# Charge and packing in an antibody Fv against an AlpA family regulator

The site on this AlpA family phage regulatory protein from Pseudomonadota poses a mixed chemical problem. A helix rich in arginine and lysine lies between a polar loop and a stretch of hydrophobic residues. Each basic side chain offers both a charged tip and a long aliphatic stem, so a binder can pair with it or pack against it.

Target sequence: MHKSGPDAFLLTIDDVLRMTGYRSRSSIYRLMKRSQIPLPIMVGGGRVRWRSGDIEHWLKSLPTQSYG

Starting Fv: VH: EVQLVQSGAEVKKPGESLKISCKGSGYNFTKSSIGWVRQMPGKGLEWMGMINIEEDWRYYSEKFKVQVTISADKSISTAYLQWSSLKASDTAMYYCARGETTGIDVPDYWGQGTLVTVSS VL: DIVMTQTPLSLSVTPGQPASISCRSSQSLEDDDGTSLLHWYLQKPGQSPQLLIYEASNRFSGVPDRFSGSGSGTDFTLKISRVEAEDVGVYYCMQDQDLEETFGQGTKVEIK

The predicted pose of the binder on its target:
Amino acid sequence: MHKSGPDAFLLTIDDVLRMTGYRSRSSIYRLMKRSQIPLPIMVGGGRVRWRSGDIEHWLKSLPTQSYG
Amino acid sequence: EVQLVQSGAEVKKPGESLKISCKGSGYNFTKSSIGWVRQMPGKGLEWMGMINIEEDWRYYSEKFKVQVTISADKSISTAYLQWSSLKASDTAMYYCARGETTGIDVPDYWGQGTLVTVSS
Amino acid sequence: DIVMTQTPLSLSVTPGQPASISCRSSQSLEDDDGTSLLHWYLQKPGQSPQLLIYEASNRFSGVPDRFSGSGSGTDFTLKISRVEAEDVGVYYCMQDQDLEETFGQGTKVEIK
């Protein structure tokens, strides 16, 4: 379990795929384009990383889908 | 009706700066993205990058990320493509295109294009 | 980058006859839900590009039903069942499976 606070770990897209259950990077990119996932931070060389706390908070806030 | 209206044609000299615009109307501009596409004379389409308007999140194609700046002003429903120092090789037609974040998020409606001519 | 290869690069068609354009990608364009992130555009002479088909097979609003798209994975086809004079122009496939979106090189369709 990750500790909360300002020292959250940085996640790669592969980490985000594992945490969300998506298999394709395109699923994450579409969420980003649609403003439906926390934005990553840019690190050197054009690489993106997510703060672990942002993704964890976002996952907890997702609505439960109704199945009728 | 969805419309994207771009600023007019530009004739510039190498080394000059330029900012061209793309104004969206007839839809929720903030809940969208604007992509920019270059077409060099007689050539095909090249995707340059995009901006998600609501988040001010930007992505640039590798070929263009040090060449141009993409920005937007939500208050006037306008996106921009900007060069700090034009080169003759920047001579091209530039299109903007909308992606609707709440619908299909592919470039669906396009501006009329802005012809940029850079010559000494 | 995902490379998009169109064939043929030029196509001359008798009015009323069918036309078929192939687009192949260097990587699969499938999303997790099986959606193909492949789109078709037409640029008529002197005009901006216009969306024809999105996600491989869905016609965009206002696009005539003589246009259809098919395919999956890395192989996609655009078909025009009966080519009309207004269909002249350059057809492009485009992928947004990656953030680095790319177009095919284009297929010029002419009436002969």

All structures and binding outcomes here are computed predictions, with no assay behind them. Binder residues carry VH or VL, unprefixed residues belong to the target, and numbering runs sequentially along each chain. The starting Fv is the first lead.

## 1. VL D31→M and VL Q97→A

With VL D31→M and VL Q97→A, the predicted interface is far better than that of the starting design. In CDR-L1, a salt bridge to R30 gives way to methionine packing along S26, S27 and R30. In CDR-L3, the glutamine's hydrogen bond to S24 and contact with S26 are replaced by a backbone hydrogen bond to S26. Elsewhere, VH W57 reaches P40 and VH Y59 reaches M42. This step alone cannot divide the credit, and both edits carry forward.

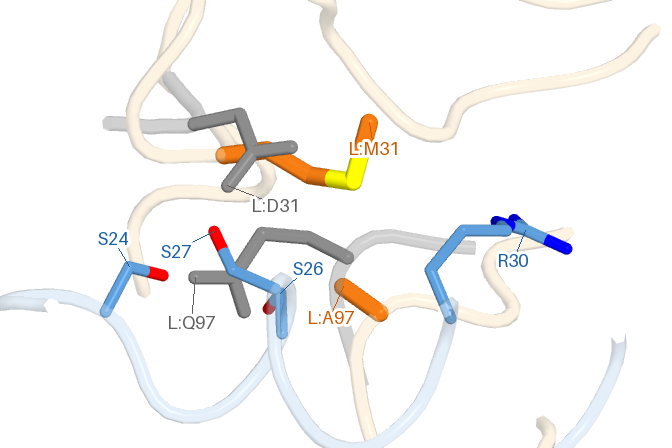
VL D31→M and VL Q97→A beside S24, S26, S27 and R30, with old side chains gray, new ones orange and target residues blue. Here and below, any dashes link polar atoms that lie close in one sampled model; only those that persist from model to model count as bonds in the text.

## 2. VH T101→Y and VL D32→V

For VH T101→Y with VL D32→V, computed binding is far weaker. The CDR-H3 threonine only grazes K33, R34 and S35. The CDR-L1 aspartate nestles against Y22, R23 and S24, hydrogen-bonding to the backbone of the latter two and to S27. Valine's side chain cannot make such bonds, a plausible cause, but the variant has no reliable placement and either edit could contribute. Neither is kept.

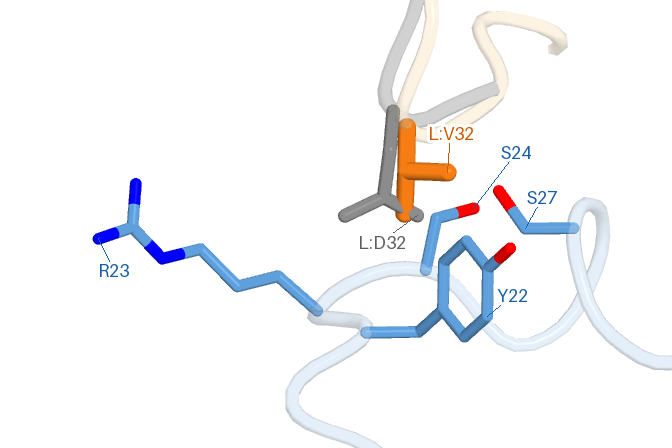
VL D32→V, overlaid on the earlier pose, with Y22, R23, S24 and S27.

## 3. VH D105→W and VL E101→Q

The predicted verdict on VH D105→W with VL E101→Q is neutral. Tryptophan in CDR-H3 trades salt bridges to R30 and R34 for packing across R30, K33 and R34. Glutamine in CDR-L3 loses the salt bridge to K33 and hardly reaches it. New packing, along with bonds from VL E55 to R30 and VL D96 to K33, may offset the lost charge pairs. The current lead stands.

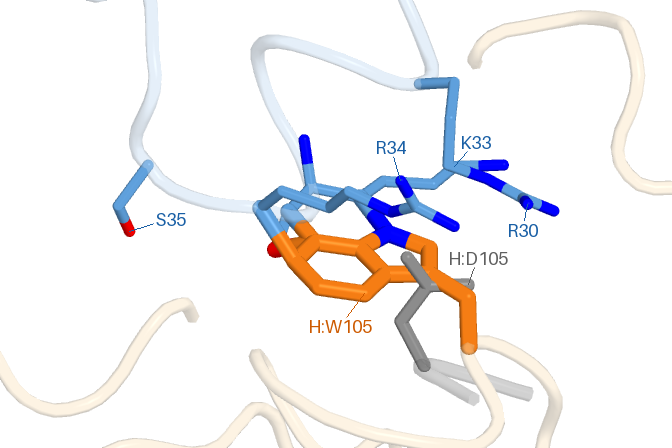
VH D105→W with R30, K33, R34 and S35.

## 4. VH W57→L

In a word, the prediction for VH W57→L is worse. The CDR-H2 tryptophan covers M32, L39 and P40 and hydrogen-bonds to the P40 backbone. Leucine reaches only S35 and L39, and VH Y59 loses M42. This patch seems to suit the broad indole ring and its NH donor, both of which leucine lacks. Tryptophan stays.

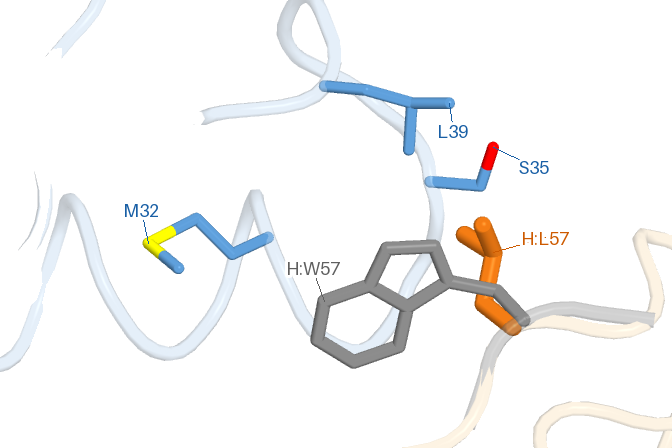
VH W57→L with M32, S35 and L39, the old binder overlaid on the new pose.

## 5. VL D32→Y

The modelled interface for VL D32→Y is far worse than that of the current lead. No dependable pose emerges, so the tyrosine's contacts are unknown. As a lone edit, it shows that this position matters in itself. A compact carboxylate can accept several hydrogen bonds where the target's loop enters the helix, and a bulky ring probably cannot substitute. The edit is dropped.

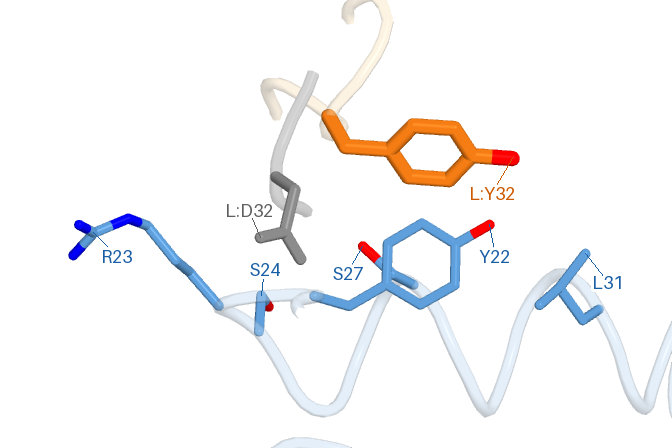
VL D32→Y with Y22, R23, S24, S27 and L31.

## 6. VH N52→L

For VH N52→L, computed binding is tighter. In the current lead, this CDR-H2 asparagine only brushes M32 and S35, whereas leucine rests against L39. Nearby, VH E55 gains a hydrogen bond to S35. Replacing an underused amide with a nonpolar side chain likely suits the hydrophobic patch. The edit carries forward.

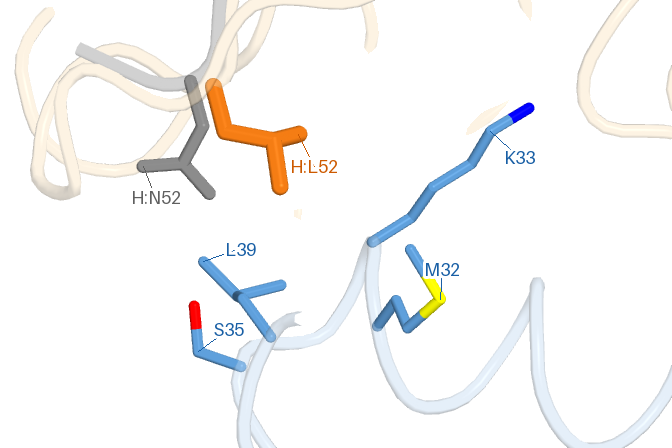
VH N52→L with M32, K33, S35 and L39.

## 7. VH N28→T

VH N28→T draws a neutral verdict in the prediction. Neither residue at this CDR-H1 position keeps a lasting contact with the target, which fits the outcome despite contacts gained elsewhere with R30 and R34. The current lead is unchanged.

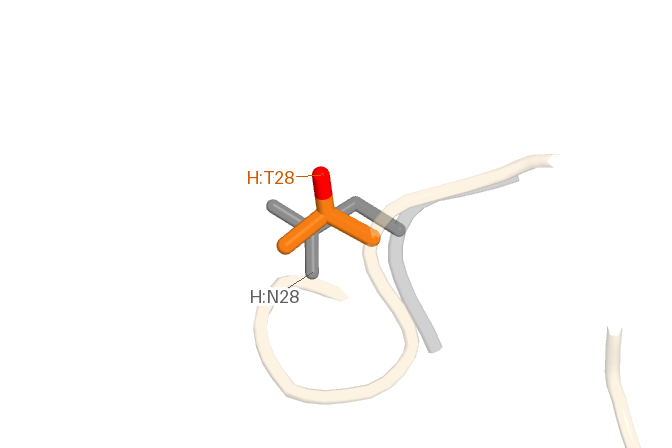
VH N28→T, with no target residue near enough to draw.

## 8. VL M31→D

Put briefly, VL M31→D is predicted to be far worse. The restored aspartate forms a salt bridge to R30 and a hydrogen bond to S27, but the methionine's packing disappears and the pose shifts. VH D105 loses its hold on R30, and VL A97 its bond to S26. This reversal isolates the methionine's value and suggests that fit along the helix matters more here than charge pairing. Methionine stays.

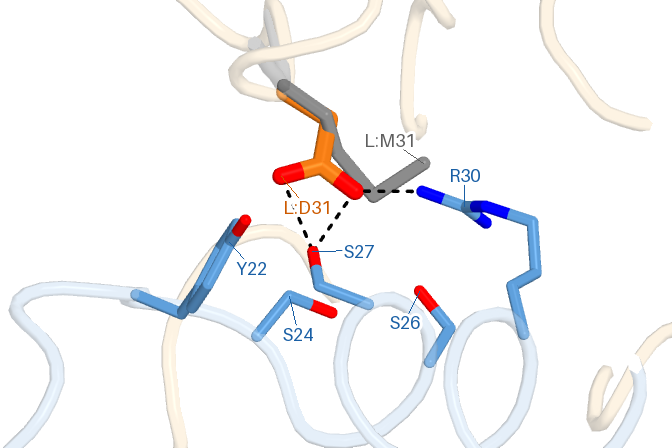
VL M31→D with S26, S27 and R30, the old binder overlaid on the new pose.

## 9. VH E55→K and VH D105→V

With VH E55→K and VH D105→V, the predicted interface is better than that of the current lead. Lysine in CDR-H2 keeps the contact with L39 but gives up the hydrogen bond to S35. Valine exchanges salt bridges to R30 and R34 for packing against R30, K33 and R34, plausibly along their aliphatic stems.

Around them, VH L52 reaches K33, the VH G103 backbone bonds to R34, and VL D96 pairs with R30, perhaps covering the charge left behind. Neither edit is isolated, and both carry forward.

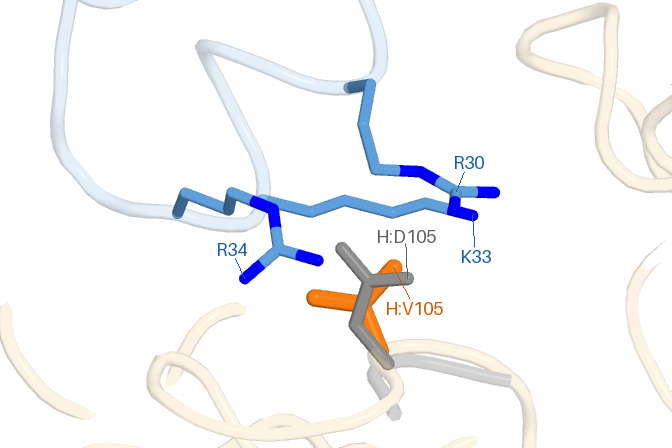
VH D105→V with R30, K33 and R34.

## 10. VH V105→D and VL D32→Y

For VH V105→D with VL D32→Y, computed binding is much weaker. The edits remove the valine lying against R30, K33 and R34 and the aspartate bonded at the start of the helix, and the variant cannot be placed with confidence. The tyrosine alone causes a large loss in step 5, so little can be inferred about the VH edit. Both are dropped.

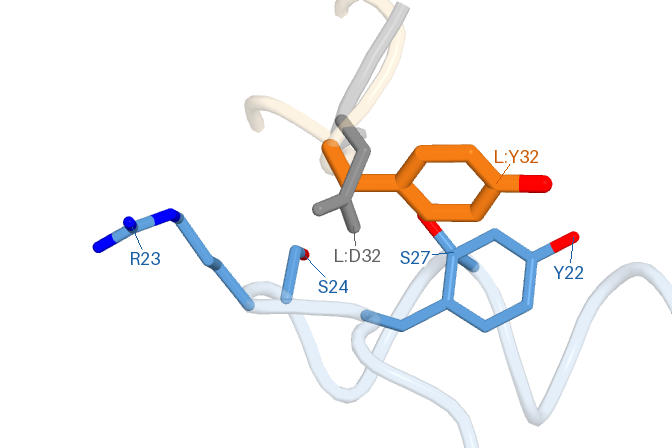
VL D32→Y, overlaid on the earlier pose, with Y22, R23, S24 and S27.

## 11. VL L37→Y and VL A97→N

The predicted verdict on VL L37→Y with VL A97→N is a large loss. Tyrosine in CDR-L1 keeps the leucine's contact with R30 and adds S26. Asparagine loses the backbone bond to S26 and only skims S26 and Y29. VL M31 also slips off R30, and VL D32 loses its backbone bond to S27. Crowding near S26 is a reasonable reading, though either larger residue could be responsible. Neither is kept.

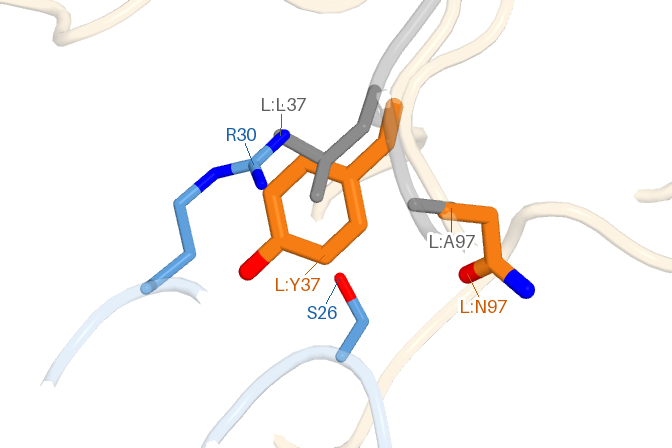
VL L37→Y and VL A97→N with S26 and R30.

## 12. VH K55→M and VL E101→D

One word sums up the prediction for VH K55→M with VL E101→D: neutral. Methionine lies against L39 as lysine does, and the shorter acid still pairs with K33. Both contacts survive, which suggests that the lysine's positive charge is dispensable. The current lead stands.

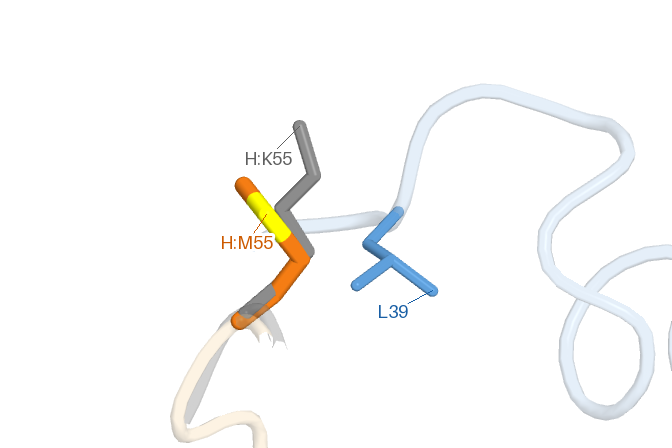
VH K55→M beside L39.

## 13. VH K55→I and VL L37→D

With VH K55→I and VL L37→D, the modelled interface is far worse than that of the current lead. Isoleucine retains the contact with L39, while aspartate replaces packing against R30 with a salt bridge. VH V105 loses K33, VL M31 loses S27, and VL A97 loses its bond to S26. The resemblance to step 8 casts suspicion on the acid, but the isoleucine cannot be cleared. Both are dropped.

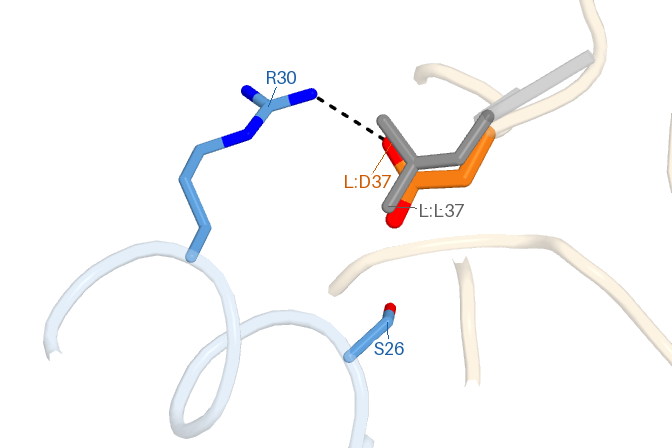
VL L37→D with S26 and R30.

## 14. VL D32→G and VL L99→I

For VL D32→G with VL L99→I, computed binding is weaker. Glycine reduces the aspartate's network to a backbone hydrogen bond with S24. In CDR-L3, isoleucine holds Y29 but loses the leucine's reach to M32 and V48. Each edit thins the interface, so both may contribute, and neither carries forward.

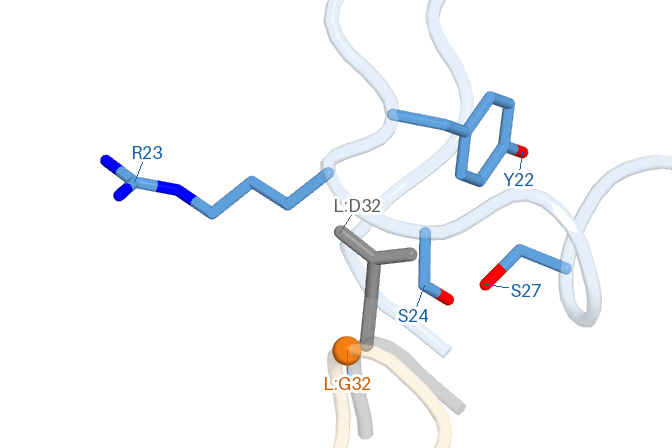
VL D32→G with Y22, R23, S24 and S27.

## 15. VL M31→Y and VL E101→Y

On VL M31→Y with VL E101→Y, the computed verdict is a large loss. The first tyrosine touches S26, S27 and R30, as methionine does. The second replaces the salt bridge to K33 with a hydrogen bond and packing. Across the interface, VH L52 loses K33 and VH Y59 loses M42 and G46. Added bulk may unsettle CDR-H2, but the contacts do not show which edit is responsible. The current lead is retained.

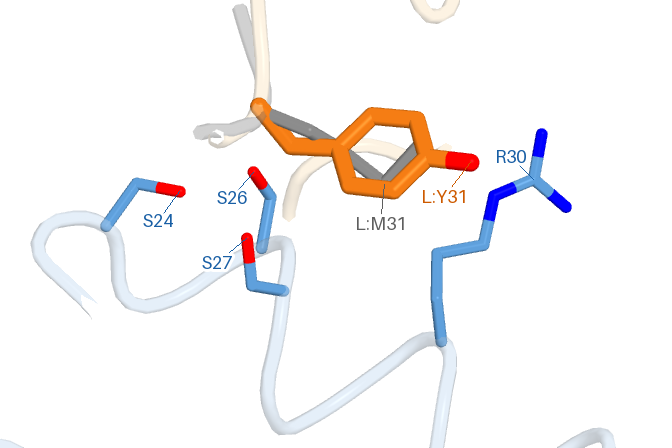
VL M31→Y with S24, S26, S27 and R30.

## The best design and what the target wants

The best design of the series comes from step 9 and carries VH N52→L, VH E55→K, VH D105→V, VL D31→M and VL Q97→A. Its interface is confidently modelled, and its predicted binding is far better than that of the starting Fv.

Final Fv: VH: EVQLVQSGAEVKKPGESLKISCKGSGYNFTKSSIGWVRQMPGKGLEWMGMILIEKDWRYYSEKFKVQVTISADKSISTAYLQWSSLKASDTAMYYCARGETTGIVVPDYWGQGTLVTVSS VL: DIVMTQTPLSLSVTPGQPASISCRSSQSLEMDDGTSLLHWYLQKPGQSPQLLIYEASNRFSGVPDRFSGSGSGTDFTLKISRVEAEDVGVYYCMQDADLEETFGQGTKVEIK

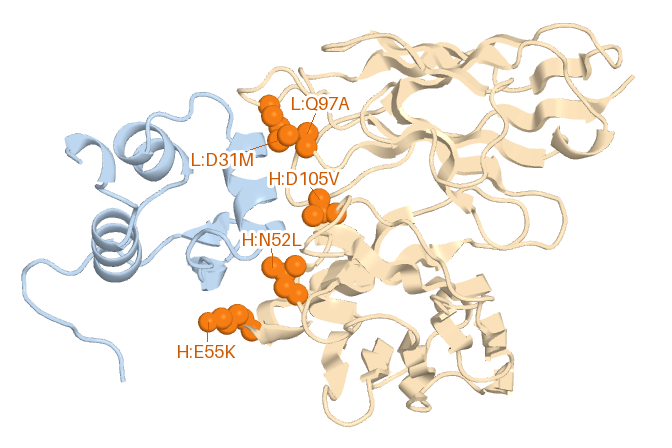
The whole final complex, with the target pale blue, the binder pale orange and side chains that differ from the start as orange spheres.

The predictions favor a small acid at VL 32 for the R23 and S24 backbone, a flexible methionine at VL 31 along S26, S27 and R30, and tryptophan at VH 57 with leucine at VH 52 on the patch around L39. Single edits support each of these choices.

On the less direct evidence of paired edits, they favor valine at VH 105 and leucine at VL 37 against the basic helix, a small residue at VL 97, and leucine at VL 99. VH 55 accepts lysine or methionine. Acids at VL 96 and VL 101 supply the charge pairing with R30 and K33.

The predictions argue against replacing VL D32, shrinking VH W57 and, less certainly, adding bulk near S26. They also disfavor trading VL packing against R30 for another acid: in both such variants the salt bridge forms, yet predicted binding falls sharply.